# A minibinder against a putative PDDEXK endonuclease

A tryptophan marked this site, set in a strand whose backbone lay open to a partner. It belonged to our target, a putative PDDEXK endonuclease from Endozoicomonas, and beside it sat a minibinder of 66 residues. The structures and binding effects we will follow were plausible, but all were computed rather than measured.

The target: MSINSRQKGAAAEREFCKELLSLADIKLVRNLEQTRSGGFDLIPENQAQAQSWPWAIEVKRYASVTDSKIHGWLKQAVEQAELADKTPVLAYRADRQEWKVMLPVGQWNITPVPRGVEAYQWVTVDMGLASVVLAGSLNLQTTESMHRR

The starting binder: GLRRFIVRVGRREYRPARLPFGVRESELRIEGARVFENLVSFYVTLRGVRVILHFSEAEALRALAQ

Predicted starting complex, target first:
Amino acid sequence: MSINSRQKGAAAEREFCKELLSLADIKLVRNLEQTRSGGFDLIPENQAQAQSWPWAIEVKRYASVTDSKIHGWLKQAVEQAELADKTPVLAYRADRQEWKVMLPVGQWNITPVPRGVEAYQWVTVDMGLASVVLAGSLNLQTTESMHRR
Amino acid sequence: GLRRFIVRVGRREYRPARLPFGVRESELRIEGARVFENLVSFYVTLRGVRVILHFSEAEALRALAQ
């Protein structure tokens, strides 16, 4: 990974975190202590919130976004979430576009059960709704039904 | 459930299998749909908010029987 790519990744994460802080008053920071498990996780600065934070958020900021890129990023988000034993989330933004967030809202009820990206029922939402969903894990009872049904 | 939300994409019809977030059918408006590989994406407005619902093609086709 080039230095420019790593700097862009960190900048994208800070941009996303600033937007989420503005919308939901949750201050996410990069977890430098977990660098070996697949990079820097975004977790709440508040320790009590961090303990119950279920989301592994992959953040992508590019000039343009295509379906093929999104699918690749979802694979990365799922892989990273598996390493962290968390729920995958993908946030992405193209130039001159607003943030979009992909959230898993359920799992497929078919046999055989799909794996990887296809194991999840995805929705894409804007930051307004995403902020409510992400913050809801902190203000309501966290239920395993959000992650296992 | 979602019978009235059948959307044609090319030569096939698809239906959303379920609604997220506990919303009701009366709160949903389908703007369109798109297929990429095995994923069907429904562009919808739910309670005035733009959302994209993603389903596997198999699930969206199976939902037609319901």
């Amino acid at each position: 990974m080039s230095i420019n790519s790593r700097q862009k990744g960190a900048a994208a994460e800070r941009e996303f975190c600033k937007e989420l802080l503005s919308l939901a008053d949750i201050k996410l920071v990069r977890n430098l202590e977990q660098t070996r498990s697949g990079g820097f996780d975004l977790i709440p600065e508040n320790q009590a919130q961090a303990q119950s934070w279920p989301w592994a958020i992959e953040v992508k900021r590019y000039a343009s976004v295509t379906d093929s890129k999104i699918h690749g990023w979802l694979k990365q988000a799922v892989e990273q979430a598996e390493l962290a034993d968390k729920t995958p989330v993908l946030a992405y933004r193209a130039d001159r576009q607003e943030w979009k967030v992909m959230l898993p809202v359920g799992q497929w009820n078919i046999t055989p059960v799909p794996r990887g990206v296809e194991a999840y029922q995805w929705v894409t939402v804007d930051m307004g709704l995403a902020s409510v969903v992400l913050a809801g894990s902190l203000n309501l009872q966290t239920t395993e039904s959000m992650h296992r049904r | 459930g979602l019978r009235r939300f059948i959307v044609r994409v090319g030569r096939r019809e698809y239906r959303p299998a379920r609604l997220p977030f506990g919303v009701r059918e009366s709160e949903l408006r389908i703007e369109g749909a798109r297929v990429f590989e095995n994923l069907v994406s429904f562009y919808v407005t739910l309670r005035g908010v733009r959302v994209i619902l993603h389903f596997s093609e198999a699930e969206a086709l199976r939902a037609l029987a319901q």

The binder's third strand paired with that target strand, Ile52 making backbone hydrogen bonds with the target's Thr124, and His54 with our tryptophan, Trp122. The binder's Pro20 and Phe21 covered a hydrophobic patch around the target's Val105 and Val123, while its Arg34 formed a salt bridge with the target's Asp67. This design was the first running best.

## The first helix and the paired strands

P16Q against the running best: weaker, by prediction. Pro16, in the binder's first helix, had no lasting contact with the target, and the glutamine variant could not be placed reliably. The contacts did not explain the loss.

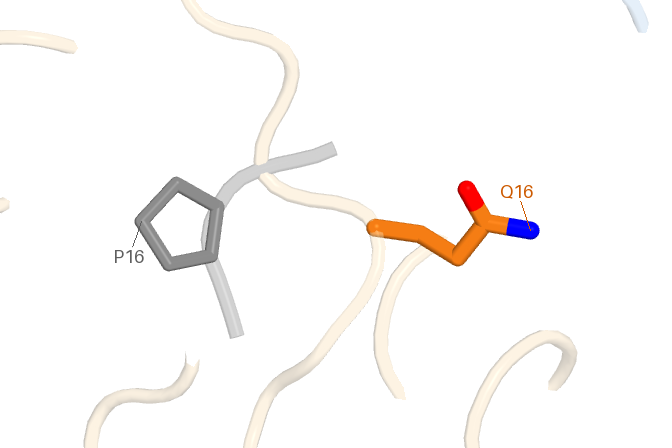
P16Q laid onto the earlier pose, with the old side chain gray and the new one orange; target residues, blue when drawn, were out of range. These views use one predicted model apiece and draw its polar contacts as dashes; the text follows the consensus of the predictions, so the two can differ.

The binder bearing H54Q was predicted to underperform the running best by far. Besides pairing backbones, His54 had rested against the target's Met102, Trp122 and Val123 and hydrogen-bonded to Thr124. With glutamine, the pose became uncertain. An amide can still hydrogen-bond, so the shape of the ring may have mattered.

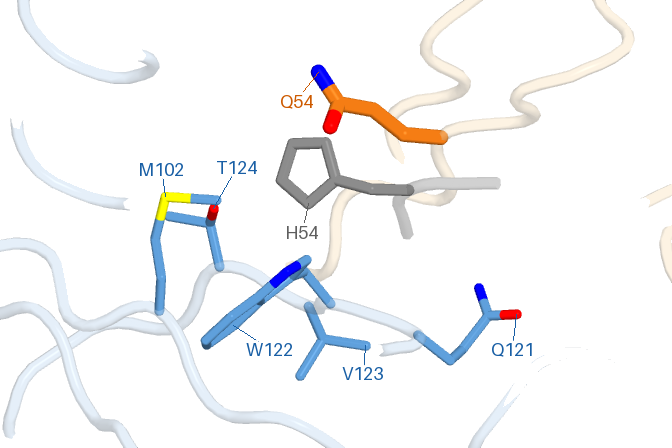
H54Q laid onto the earlier pose, with the target's Met102 and Gln121 through Thr124.

The computed effect of I52S on binding was strongly negative. Ile52 had leaned on the target's Thr124, and the serine variant found no dependable pose. Serine is smaller and favors strands less, so it probably gave the pairing poorer support.

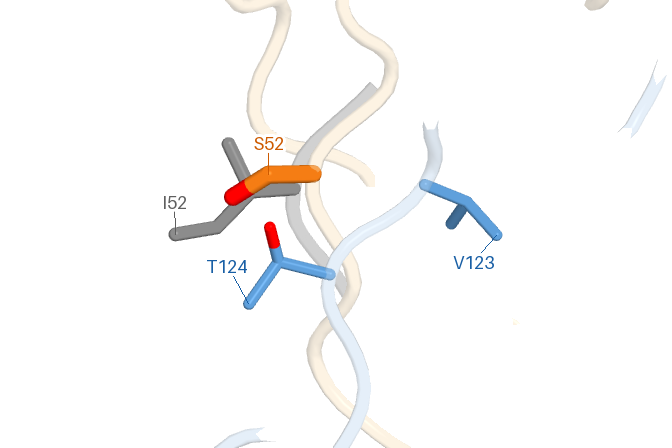
I52S beside the target's Val123 and Thr124.

Where F55A was made, predicted affinity slipped. Phe55, also in the binder's third strand, had lain against the target's Gln121. Alanine left the placement unresolved, plausibly because a methyl group could not cover the same surface.

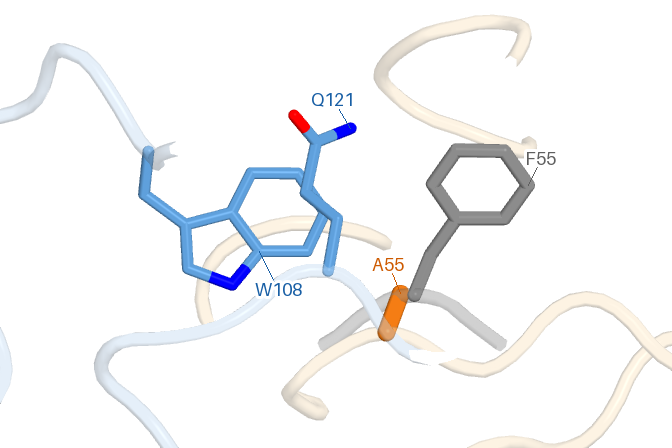
F55A with the target's Trp108 and Gln121.

F36I, H54F and F55L together against the running best: far weaker, as modelled. The original residues had met the target at Asp67, the paired strand and Gln121, respectively, and no clear pose survived. Phenylalanine could not supply His54's side-chain hydrogen bond, but the blame could not be assigned to any one mutation.

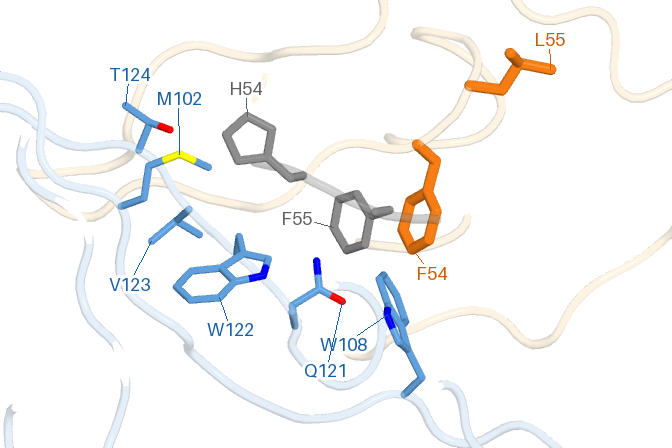
H54F and F55L laid onto the earlier pose, with the target's Met102, Trp108 and Gln121 through Thr124.

The binder bearing F55K fell far short of the running best in the prediction. A flexible, charged chain replaced the ring beside the target's Gln121, and the pose was again in doubt. Taken with alanine, this suggested that length could not substitute for a broad nonpolar face.

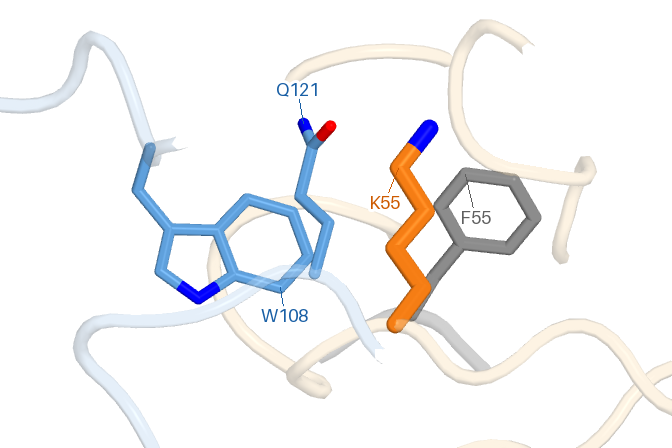
F55K near the target's Trp108 and Gln121.

## The first strand and the loops

The predicted effect of R34E was sharply negative. Arg34, in the binder's first strand, had paired with the target's Asp67. Glutamate would turn that attraction into repulsion, a likely reason the variant had no settled position.

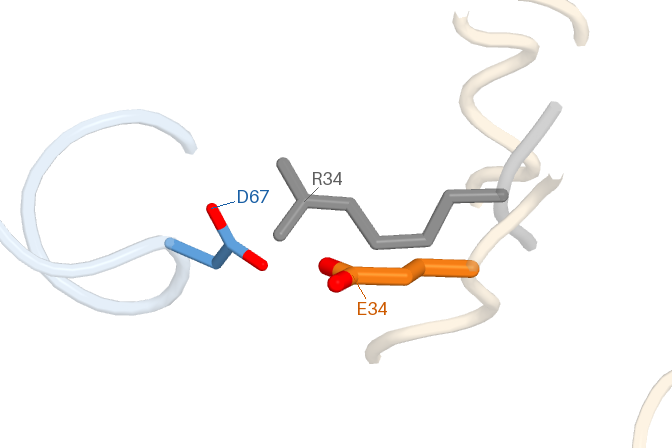
R34E with the target's Asp67.

Where R18K, F36L and E37A were made, modelled affinity fell. The binder's loop residue Arg18 had hydrogen-bonded to the target's Gln121, Phe36 had rested on Asp67, and Glu37, in another loop, had grazed His71. With no trustworthy new pose, their contributions could not be separated.

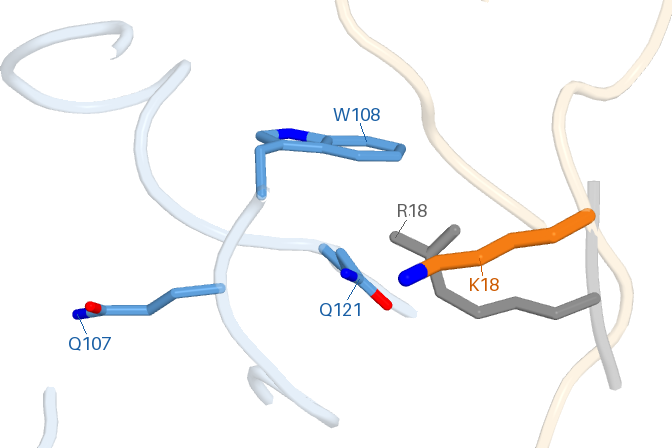
R18K with the target's Gln107, Trp108 and Gln121.

E37L, R50H and F55L against the running best: predicted weaker. The binder's Glu37 and third-strand Arg50 had only brushed the target's His71 and Asp126. That made the loss of the Phe55 ring a reasonable suspect, although it was not isolated and the new pose was uncertain. The starting design remained the running best.

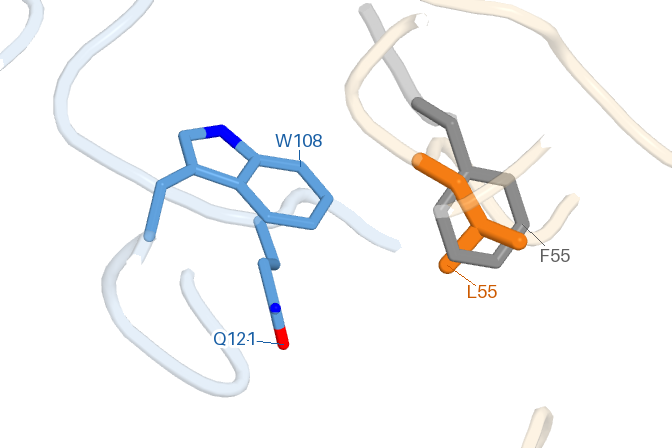
F55L beside the target's Trp108 and Gln121.

## The face of the first helix

The binder bearing R12E, E13F and P16Q was predicted to outperform the running best by a wide margin, and all three mutations were carried forward. None of these helix positions had held a steady contact before. Now the pose shifted. Glu12 lay against the target's Val105 and Gly106, while Gln16 touched Val105 and hydrogen-bonded to the backbone of Pro104. Phe13 settled among the target's Val105, Val123, Val125, Leu129 and Val133, a nonpolar patch well suited to an aromatic ring.

Elsewhere, the binder's Pro20 left that patch, and Arg18 exchanged its hydrogen bond to the target's Gln121 for one to the Gly136 backbone. Phe36 and Glu37 gained contacts with the target's Ile70 and His71. Burial of Phe13 was an appealing explanation, but no variant tested it separately. Notice, too, that P16Q had been unfavorable alone.

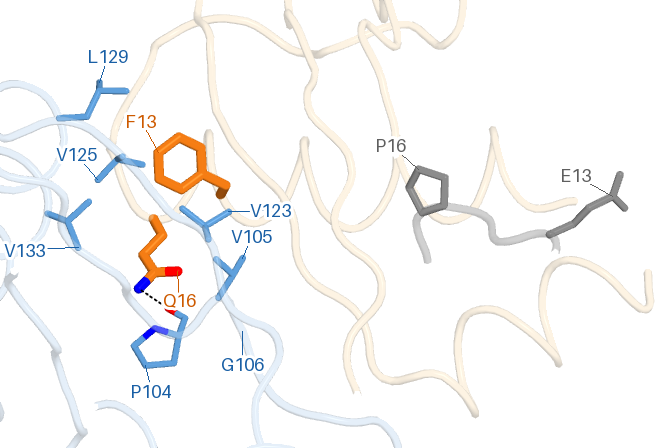
E13F and P16Q, with the old binder laid onto the new pose, among the target's Pro104, Val105, Gly106, Val123, Val125, Leu129 and Val133.

## Around the target's Asp67 and Glu118

The computed effect of N38R on binding was positive, and it was kept. In a binder loop, Asn38 had hydrogen-bonded to the target's His71 and Glu118. Arginine gave up those bonds but stayed against Glu118, where its positive charge probably helped. Meanwhile, the binder's Phe55 regained the target's Gln121, and Phe36 lost touch with His71.

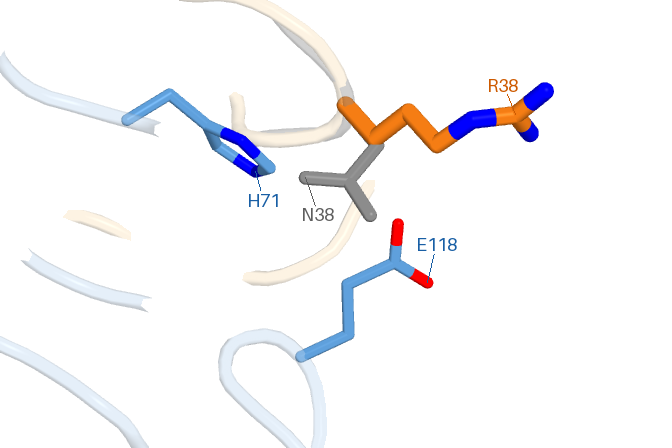
N38R with the target's His71 and Glu118.

Where V35E was made, predicted affinity climbed, giving a new running best. Valine and glutamate alike only skimmed the target's Asp67 from the first strand. The binder's Gln16 gained a hydrogen bond to the target's Gly106 backbone, but nothing local explained the improvement.

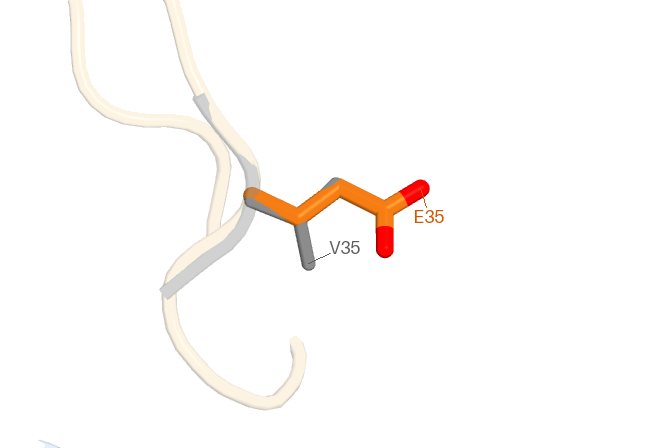
V35E, with no target residue near enough to draw.

## The third strand and the helices

I52T against the running best: about equivalent in the prediction, so isoleucine stayed. Threonine kept the backbone pairing with the target's Thr124 but lost the packing there, while the binder's Val9 reached Gln121. Unlike serine, tried in an earlier background, threonine shares isoleucine's beta branching, so support for the strand may have counted more than that packing.

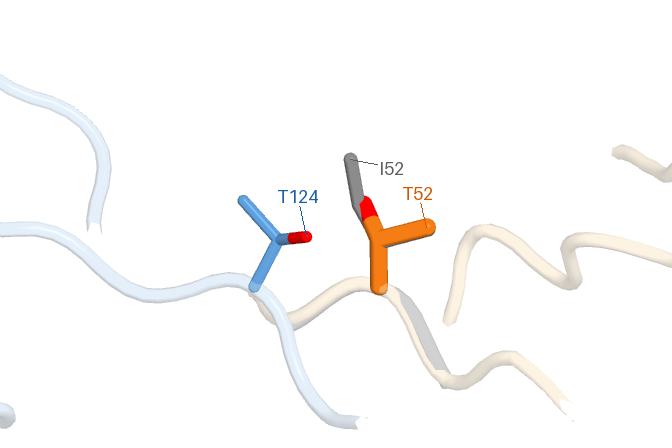
I52T beside the target's Thr124.

The binder bearing E12P was computed to underperform the running best severely. Glu12 had rested on the target's Val105 and Gly106, whereas proline scarcely reached Val105. The binder's Val9 also lost Val105, and Gln16 lost its hydrogen bonds to the target backbone. Proline lacks the amide hydrogen a helix uses and probably distorted this one. New contacts elsewhere with the target's Leu129 and Trp108 did not compensate.

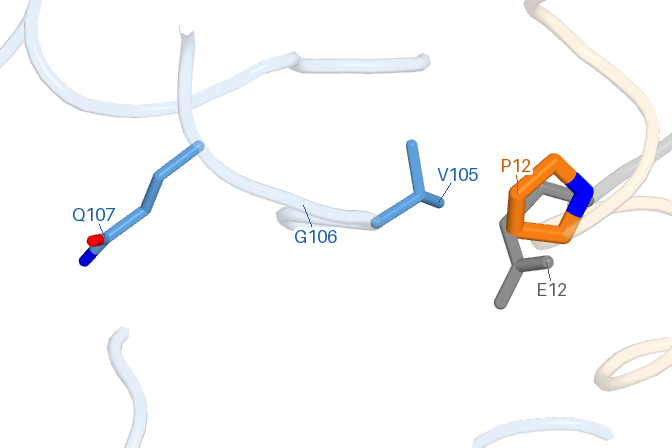
E12P with the target's Val105, Gly106 and Gln107.

The modelled effect of F55H was strongly negative. Phe55 had lain against the target's Gln121, and with histidine the binder could not be positioned with confidence. Aromaticity alone seemed insufficient, since every substitution here was consistent with a preference for a large, nonpolar ring.

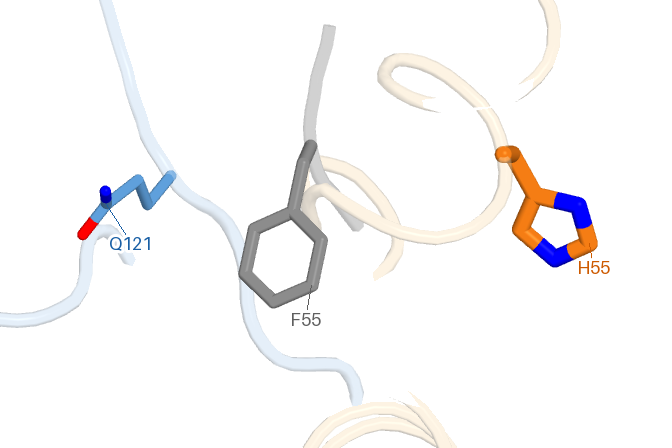
F55H laid onto the earlier pose, beside the target's Gln121.

Where V7F was made, expected affinity rose, and the mutation was retained. Neither side chain at this first-helix position held a steady target contact, so the effect was presumably indirect. The binder's Phe5, Phe55 and Glu59 gained contacts with the target's Trp108, while Glu12 lost Gly106 and Gln16 lost its bonds to Pro104 and Gly106. Covering the tryptophan may have outweighed those losses.

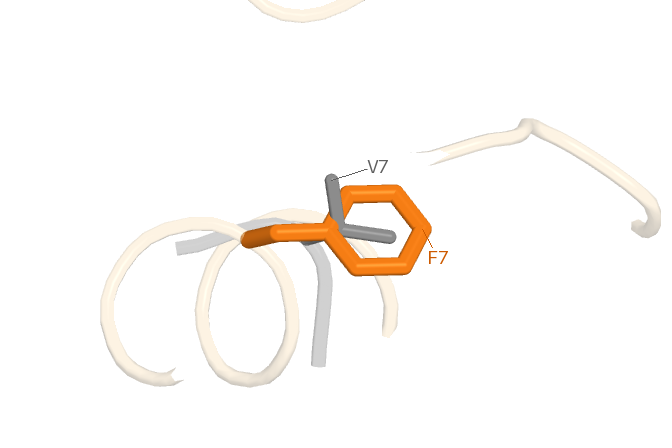
V7F, with no target residue within drawing range.

L19F, A60V and Q66Y against the running best: weaker, by prediction, and none was kept. In a binder loop, Phe19 met the target's Leu129 just as leucine had. But Val60, in the second helix, lost alanine's contact with the target's Trp108, and the terminal Tyr66 lost glutamine's contact with Ile110. The binder's Phe5, Phe36 and Arg38 also lost contacts, although Gln16 gained some. Larger side chains may have fitted poorly beside that target loop, but the mutations were not tested separately.

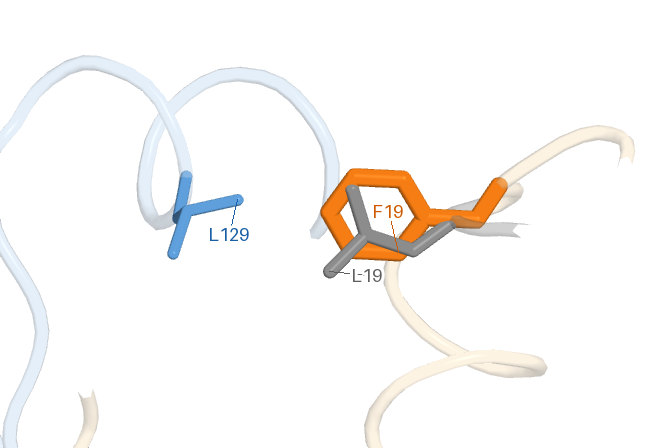
L19F beside the target's Leu129.

## The whole interface

The best design overall carried V7F, R12E, E13F, P16Q, V35E and N38R. It was predicted to bind far better than the start, with a confidently modelled interface.

Its sequence: GLRRFIFRVGREFYRQARLPFGVRESELRIEGAREFERLVSFYVTLRGVRVILHFSEAEALRALAQ

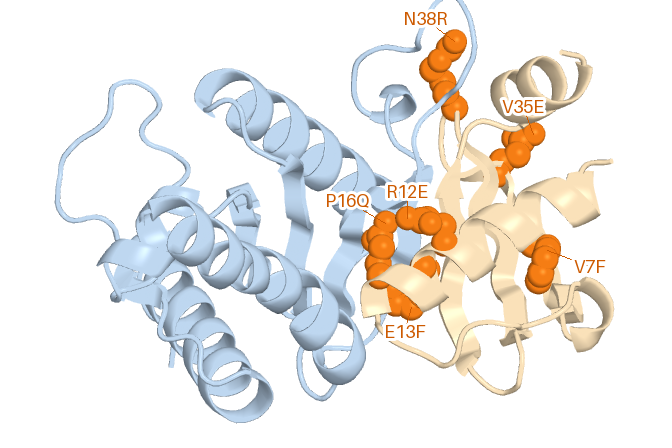
The final complex, with the target pale blue, the binder pale orange and side chains that differ from the start as orange spheres.

So what did this target want? The predictions favored a binder strand paired with the target's Trp122 and Thr124. That strand did best with a beta-branched residue at 52, histidine at 54 for both packing and hydrogen bonding, and phenylalanine at 55 against the target's Trp108 and Gln121.

They also favored an intact first helix bearing Glu12, Phe13 and Gln16 as a set, with the ring in the target's valine-rich patch. Arginines at binder positions 34 and 38 formed salt bridges with the target's Asp67 and Glu118 in the final model, and Phe36 lay along the target helix from Asp67 to Leu74. The binder's Phe5, Glu59, Ala60 and Ala63 helped cover the target's Trp108, while Phe7 and Glu35 were favored without substantial contacts of their own.

The predictions argued against a negative charge at binder position 34, proline at 12, serine at 52, and every replacement tried for His54 or Phe55. More tentatively, they discouraged added bulk at 60 and 66, beside the target's tryptophan-bearing loop.